# Reading a minibinder interface with an Appr-1-p processing protein

The target is an Appr-1-p processing protein from Gammaproteobacteria, possibly a single domain of it: MPISVFNDNIFTSKAQTLVNTVNCEGIMGAGIALECRLRYPDMFNRYQQFCEQKQLYPGKLWLYKGDDRWILNFPTKLQWKLPSKLQYLELGFTNLLQTYQQRGITSIALPLLGADRGGLDKQQVLALMQQRLAPLAEHITVEIYLYRPDAKDDLFNQFAHQLGRLNAAQLKDQTGISTQRLETLQHAVVSGRYAQINQLVELPGIGLKTLEQVFRFCQQPPPENINLF

The starting binder has 78 residues: MSEEERQRRRYREQLDFLEEAVRRLVDDDDDREDLEELIEMFRNFLDNDDDLRELVILFRIYLQYILRQLREVLRRQR

The predicted pose of the binder on its target:
Amino acid sequence: MPISVFNDNIFTSKAQTLVNTVNCEGIMGAGIALECRLRYPDMFNRYQQFCEQKQLYPGKLWLYKGDDRWILNFPTKLQWKLPSKLQYLELGFTNLLQTYQQRGITSIALPLLGADRGGLDKQQVLALMQQRLAPLAEHITVEIYLYRPDAKDDLFNQFAHQLGRLNAAQLKDQTGISTQRLETLQHAVVSGRYAQINQLVELPGIGLKTLEQVFRFCQQPPPENINLF
Amino acid sequence: MSEEERQRRRYREQLDFLEEAVRRLVDDDDDREDLEELIEMFRNFLDNDDDLRELVILFRIYLQYILRQLREVLRRQR
């Protein structure tokens, strides 16, 4: 099968497994890594433990089996401030190709590894990924996602919908977020400048704690199945 | 000495041998430094990674990659 390349939001993928790019120091601070931290806080806590114990390093892949999605944590940096290296990707690809079946991976979506904050050349990385993942693509669906910052996802759309449906008291009660911060978030969401909740960390007064409250609110199941039991 | 400790010692000895071979055989400073970095990085994690089964897989991956790169570097030197 050919590898599909999309210019879109990777969280819209139907793949069983999404690849998250990580460093080995326990920081998920921006982009897809920040989104993964917010969507999977238990995964992030475990990832920090691995890093503190020096149990995560280039070439070693860690699969987190979430309820809705599997996340394959793929080290592309040794330290968060240091650049990515192509050799780290090569080691990881070799591991993935040798272990994907034993891990139970049946389809996989990857971002462009190590290119954005890692500093690797985007065209070189894309070519390497297509070359090295081609044998995997003979057996499972493989998708590559090029970052598209204006592409909305399910959680952003749900948050925007709830901000328009609930009044200020309900929002404060259900999120735990201050009225001032909720006004900042509401103004930003209607502005059309944002498409992903992780991007809201750029807003004044909006930090990680506020975004964790947003994600927790958005991931609550909808009240649509009322059982008489 | 446990079987796990014996295995880690064997890996250290193989890494030591490989590092010496890199020093002796690789002429280009950049190529030599790249290979030495991988060896030293894995040696450090060999001492700290508790999961021996995963470590066996990773040692083989690192060894195969380093040997392939070394073969390519030596081919270019001739």

The site on the target combines loop residues, including Tyr57, Pro58, Lys60, Leu78 and Lys85, with a helical face bearing Gln87, Tyr88, Glu90, Leu91, Thr94 and Asn95. The binder meets it mainly through helices 2 and 3.

All structures and binding changes here come from a prediction model's assessment of each variant, and none is measured. Every mutation is made in the binder and compared with the parent sequence, the best design so far.

## Design 1: Leu38→Glu and Leu58→Ala

Problem: What happens when one interface leucine takes a charge and another shrinks?

Solution: The design is predicted to be severely damaging. Binder Leu38 rests against target Gln87, whereas glutamate finds no lasting partner. Ala58 still reaches target Tyr57 and Lys60 but leaves Gly59. The salt bridge from binder Glu37 to target Lys85 also breaks. Reduced nonpolar packing is a likely cause, though either mutation could dominate.

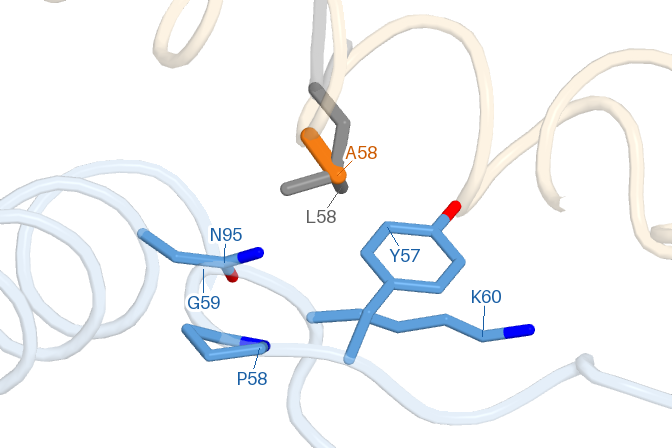
Leu58→Ala near target Tyr57, Gly59 and Lys60, with the old side chain gray, the new one orange and target residues blue. These views use one predicted model apiece and draw its polar contacts as dashes; a bond that most other predictions lack is treated as absent in the text.

## Design 2: Leu58→Ile and Ile61→Ala

Problem: How does the binder fare with a leucine isomer and a trimmed isoleucine?

Solution: It ranks far lower. Ile58 loses leucine's contact with target Gly59. Binder Ile61 spans target Leu91, Thr94 and Asn95, but alanine reaches only Thr94, probably leaving a gap. A new salt bridge from binder Arg68 to target Glu90 does not compensate.

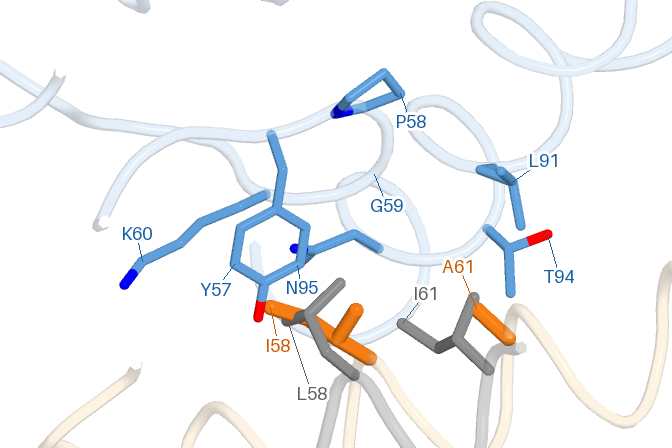
Leu58→Ile and Ile61→Ala beside target Gly59, Leu91, Thr94 and Asn95.

## Design 3: Ile57→Leu and Tyr65→Val

Problem: What follows from moving one methyl branch and removing an aromatic ring?

Solution: Predicted binding is improved, and this becomes the parent sequence. Binder Leu57 meets target Thr99, where isoleucine had no stable contact. Val65 keeps tyrosine's packing on target Glu90 and Leu91 while releasing Gln87. Binder Asp34 now engages target Gln87, and binder Glu37 hydrogen-bonds to target Tyr88. Perhaps the smaller side chain lets helix 2 settle differently.

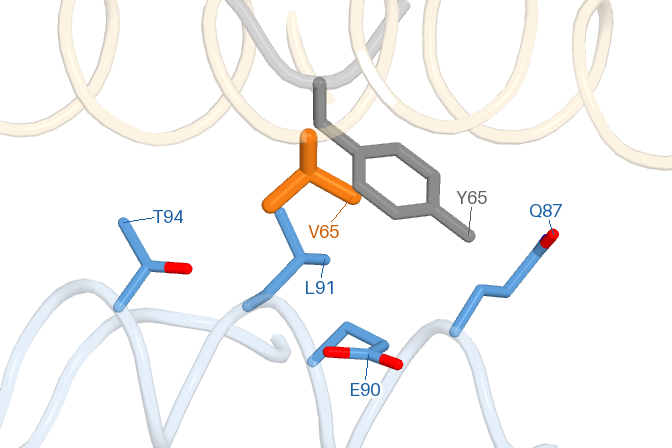
Tyr65→Val beside target Gln87, Glu90 and Leu91.

## Design 4: Leu58→Glu and Gln64→Arg

Problem: What do two new charges on helix 3 do?

Solution: They make the design much less likely to bind, by the model. Glu58 replaces leucine's packing on target Lys60 with a salt bridge and hydrogen-bonds to target Tyr57, but binder Asp49 loses its own bridge to that lysine. Arg64 stays against target Thr94 without glutamine's hydrogen bond to Gln98. The new bridge may merely displace an old one, at the cost of shielding a charge from water.

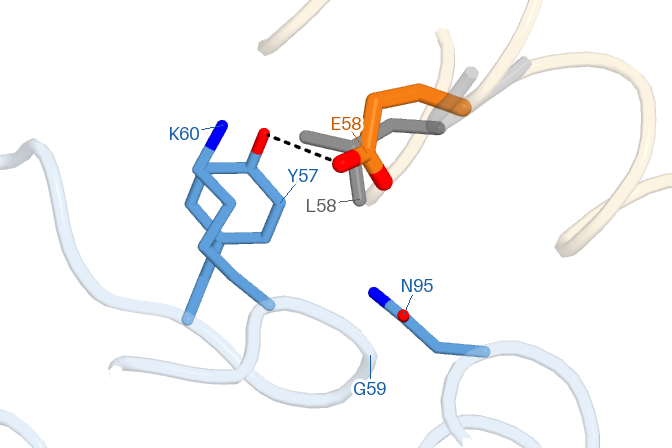
Leu58→Glu near target Tyr57 and Lys60.

## Design 5: Leu38→Met and Tyr62→His

Problem: How do a flexible chain and a smaller polar ring compare with the originals?

Solution: The pair ranks lower. Binder Leu38 touches target Gln87 and Leu91, whereas methionine holds only Gln87. His62 preserves tyrosine's packing on target Leu91 and its hydrogen bond to the Pro58 backbone, and adds contact with Tyr57. That preserved bond may limit the harm.

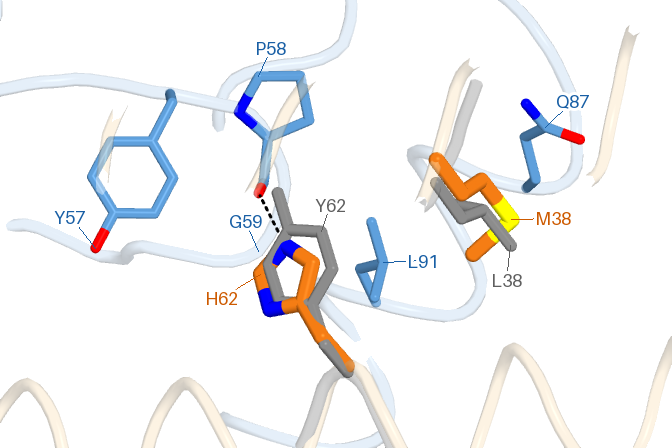
Tyr62→His and Leu38→Met with target Tyr57, Pro58, Gln87 and Leu91.

## Design 6: Asp34→Pro and Arg60→Leu

Problem: What is the effect of removing two charges at the edge of the interface?

Solution: Predicted binding is reduced. Pro34 retains a backbone hydrogen bond with target Gln87 but cannot reproduce aspartate's salt bridge to target Lys85. Binder Arg60 only grazes target Gln98, and leucine makes no lasting contact. The missing bridge is the more visible explanation.

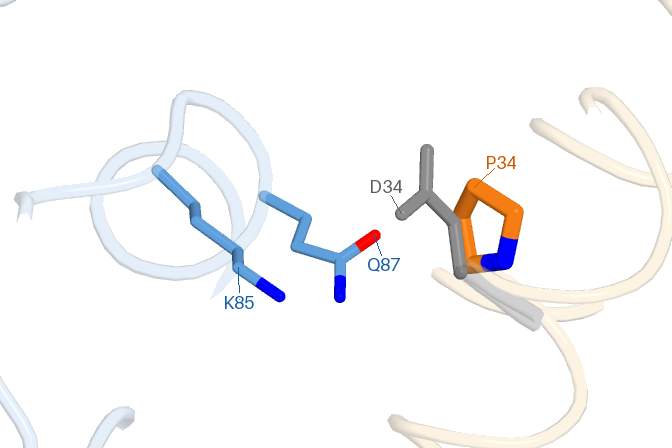
Asp34→Pro next to target Lys85 and Gln87.

## Design 7: Glu37→Asp, Met41→Lys and Arg68→Asn

Problem: What if an acid shortens, a methionine becomes basic and an arginine turns neutral?

Solution: The combination is predicted to be very damaging. Asp37 keeps the hydrogen bonds to target Gln87 and Tyr88 but loses the bridge to Lys85. Lys41 trades methionine's packing on target Pro58 and Tyr88 for Leu78, bringing a charge to a nonpolar patch. Asn68 ends the like-charge approach to target Arg132, but also the bridge to Glu90. Any of these could contribute.

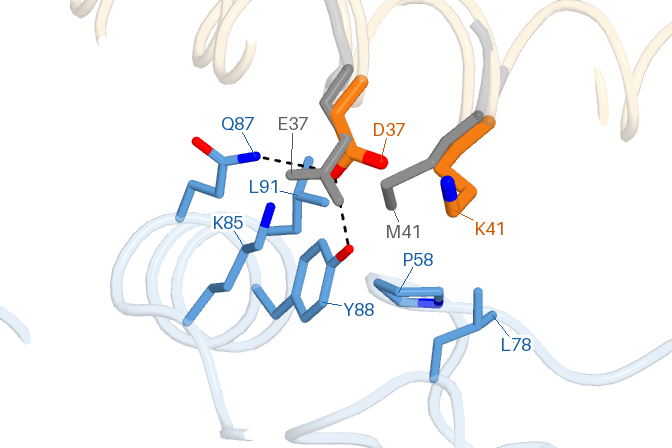
Glu37→Asp and Met41→Lys among target Pro58, Leu78, Lys85, Gln87 and Tyr88.

## Design 8: Glu37→Lys, Ile61→His and Gln64→Met

Problem: How does a charge reversal fare alongside two changes on helix 3?

Solution: It ranks far lower, and the model cannot place the binder reliably. From the parent sequence's structure, we can infer that Lys37 would repel target Lys85, His61 would put a polar ring against target Leu91, and Met64 would forfeit the hydrogen bond to target Gln98.

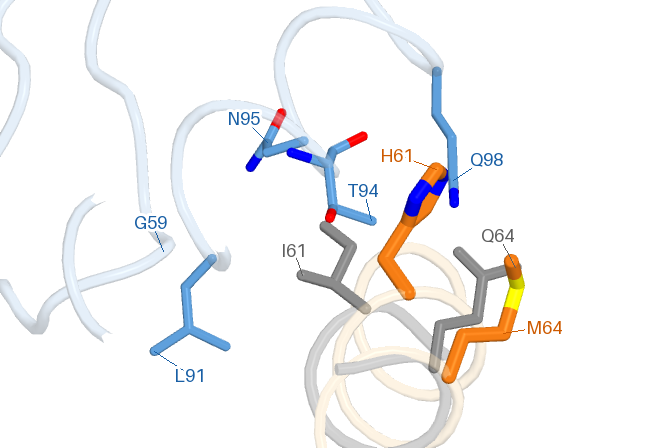
Ile61→His and Gln64→Met laid onto the earlier design's pose, near target Leu91, Thr94 and Gln98.

## Design 9: Leu58→Phe, Tyr62→Phe and Glu72→Leu

Problem: What does a more hydrophobic helix 3 do?

Solution: Predicted binding is sharply reduced. Phe58 lies against target Gly59, giving up leucine's contact with Lys60. Phe62 lacks the hydroxyl that bonds to the target Pro58 backbone, and it only brushes Leu91. Binder position 72 has no stable contact either way. Added hydrophobicity apparently cannot replace a specific fit.

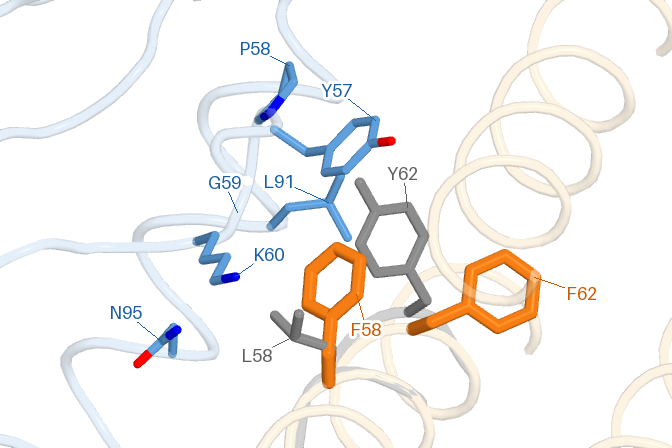
Leu58→Phe and Tyr62→Phe near target Pro58, Gly59, Lys60 and Leu91.

## Design 10: Leu38→Arg and Met41→Phe

Problem: How do two larger side chains on helix 2 behave?

Solution: The binder is far less likely to bind, by the model, and has no dependable docked position. In the parent sequence, Leu38 sits on target Gln87 and Leu91, and Met41 on target Pro58 and Tyr88. A long cation and a rigid ring may be too much for these spaces.

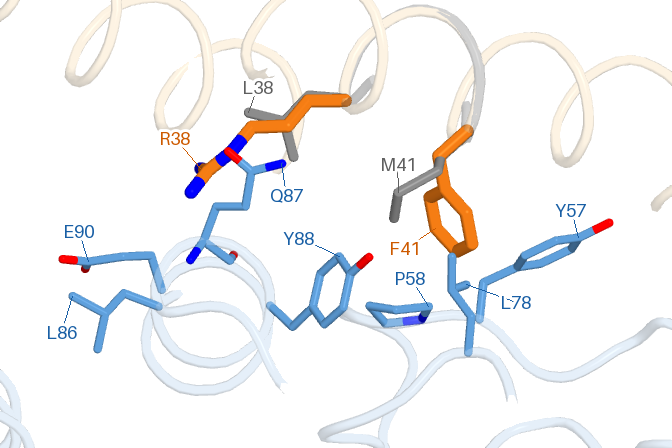
Met41→Phe and Leu38→Arg laid onto the earlier design's pose, near target Pro58, Gln87 and Tyr88.

## Design 11: Asn48→Ala and Tyr62→Leu

Problem: What happens when two polar side chains become aliphatic?

Solution: The design ranks much lower. Ala48 loses the backbone hydrogen bond with target Gln55 and only skims Lys54. Leu62, like phenylalanine before it, cannot bond to the target Pro58 backbone and hardly reaches Leu91. This repetition suggests that binder position 62 needs a hydrogen-bond donor, although neither design isolates it.

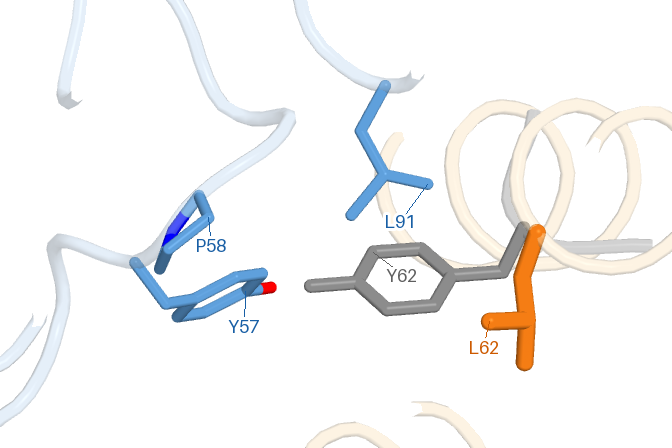
Tyr62→Leu beside target Pro58 and Leu91.

## Design 12: Asn48→His, Asp49→Phe and Ile61→Val

Problem: What comes of adding two rings and shortening an isoleucine?

Solution: The trio is predicted to be advantageous and becomes the parent sequence. His48 keeps the backbone hydrogen bond with target Gln55 and adds packing on Lys54. Val61 preserves isoleucine's contacts with target Leu91, Thr94 and Asn95. Phe49 gives up the bridge to target Lys60 and finds no partner, so that bridge seems dispensable here. The contacts only partly explain the gain.

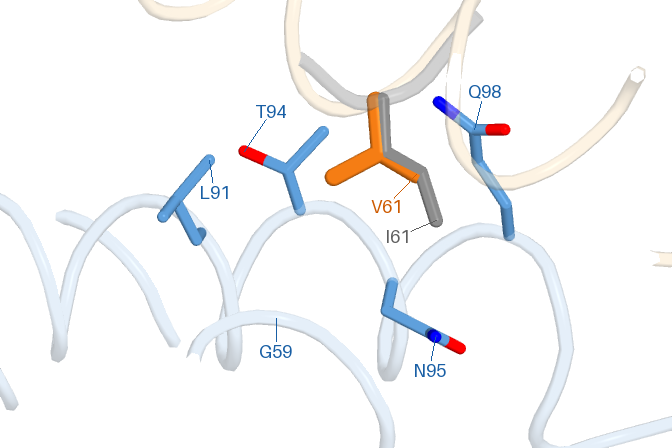
Ile61→Val against target Leu91, Thr94 and Asn95.

## Design 13: Leu38→Phe, Leu57→Met and Gln69→Ser

Problem: What if two leucines give way to other nonpolar residues while a glutamine shrinks?

Solution: Predicted binding is greatly reduced. Phe38 still touches target Gln87 and Leu91, and Met57 adds target Asn95 to Thr99. However, Ser69 loses glutamine's hydrogen bond to target Gln87, and binder Asp34 and Glu37 lose theirs too. The ring and the shorter serine may together unsettle this network.

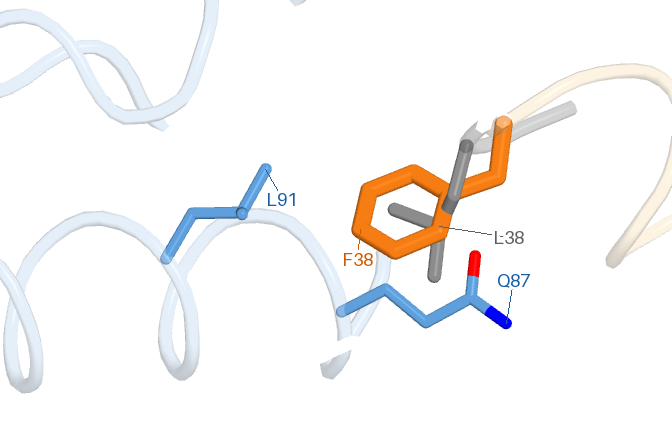
Leu38→Phe against target Gln87 and Leu91.

## Design 14: Met41→Tyr and Val61→Leu

Problem: How does the interface respond to extra bulk on both helices?

Solution: The design ranks far lower, with no trustworthy placement. Tyrosine may crowd target Pro58, Leu78 and Tyr88, where methionine fits. Leucine branches farther from the backbone than valine or isoleucine, so it may suit target Leu91, Thr94 and Asn95 poorly.

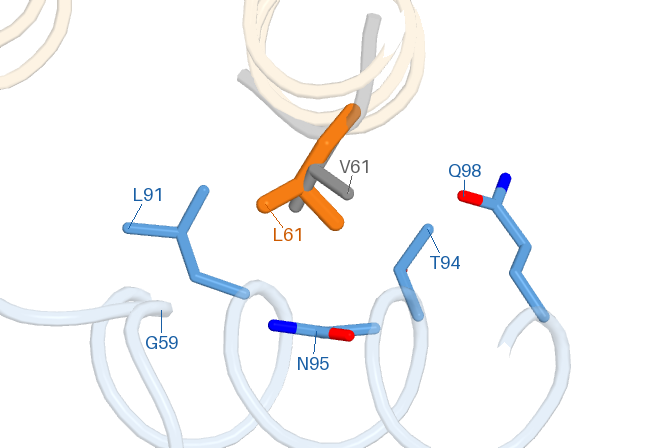
Val61→Leu near target Leu91, Thr94 and Asn95.

## Design 15: Phe45→Tyr, Val61→His and Arg68→Tyr

Problem: What do polar rings do at these three positions?

Solution: They are predicted to be highly damaging, and the binding position becomes uncertain. Tyr45 adds a hydroxyl where phenylalanine packs on target Tyr57, and Tyr68 cannot form arginine's bridge to target Glu90. His61 again replaces a branched nonpolar residue facing target Leu91, making it a recurring suspect.

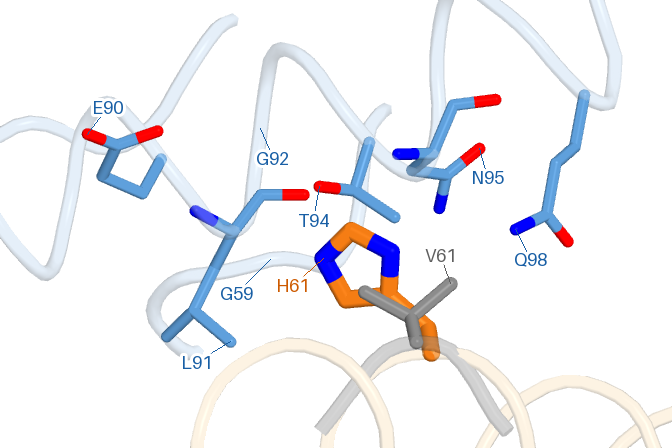
Val61→His laid onto the earlier design's pose, near target Leu91, Thr94 and Asn95.

## Design 16: Met41→Leu and Asn44→Asp

Problem: What follows from two changes that roughly preserve size?

Solution: The design ranks higher and becomes the parent sequence. Leu41 keeps methionine's packing on target Pro58 and Leu78, though not Tyr88. Binder Asn44 had no stable partner, whereas aspartate packs and hydrogen-bonds with target Tyr57. Binder His48 also gains a hydrogen bond to that tyrosine. A better grip on the target loop plausibly explains the joint gain.

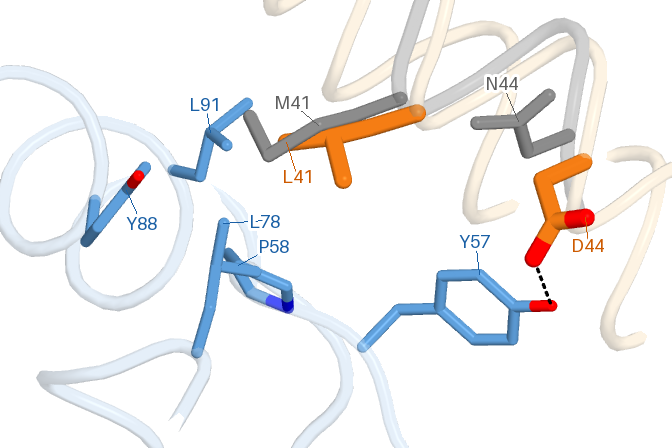
Met41→Leu and Asn44→Asp with target Tyr57, Pro58 and Leu78.

## Design 17: Leu38→Asp, Leu57→Val and Val65→Thr

Problem: What happens when two nonpolar residues turn polar and a third shortens?

Solution: The binder is much less likely to bind, by the model, and its placement is unreliable. Asp38 and Thr65 would bring polar groups to target Leu91, where leucine and valine pack, and Val57 may fall short of target Thr99.

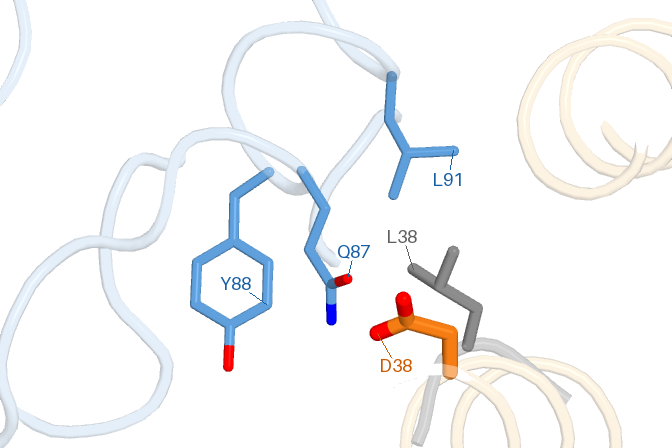
Leu38→Asp laid onto the earlier design's pose, near target Gln87 and Leu91.

## The best design

Design 16 is the overall best, ranking far above the start with a confidently predicted interface. It carries Met41→Leu, Asn44→Asp, Asn48→His, Asp49→Phe, Ile57→Leu, Ile61→Val and Tyr65→Val.

Its sequence is: MSEEERQRRRYREQLDFLEEAVRRLVDDDDDREDLEELIELFRDFLDHFDDLRELVLLFRVYLQVILRQLREVLRRQR

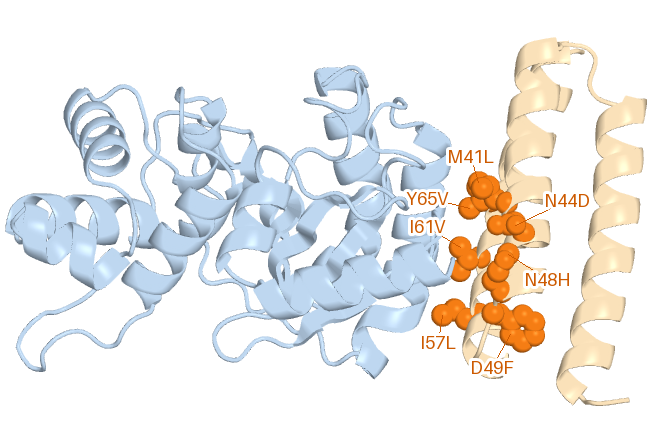
The whole final complex, with the target pale blue, the binder pale orange and side chains that differ from the start as orange spheres.

## What this target wants

Because mutations came in groups, each preference is an inference. The predictions favor compact nonpolar packing: binder Leu38, Val61 and Val65 around target Leu91, binder Leu41 on target Pro58 and Leu78, and binder Leu58 along target Gly59 and Lys60. Position 61 seems to need valine or isoleucine, and binder Leu57 extends the surface to target Thr99.

They also favor well-placed polar groups. Binder Tyr62 donates a hydrogen bond to the target Pro58 backbone, and binder Asp44 and His48 join Phe45 around target Tyr57. Binder Asp34, Glu37 and Gln69 hold target Gln87, with Glu37 also bridging to target Lys85. Binder Gln64 and Arg68 pair with target Gln98 and Glu90.

The predictions argue against charges or rings at binder positions 38, 41, 58 and 61, against losing the donor at 62, and against shortening or reversing the acid at 37.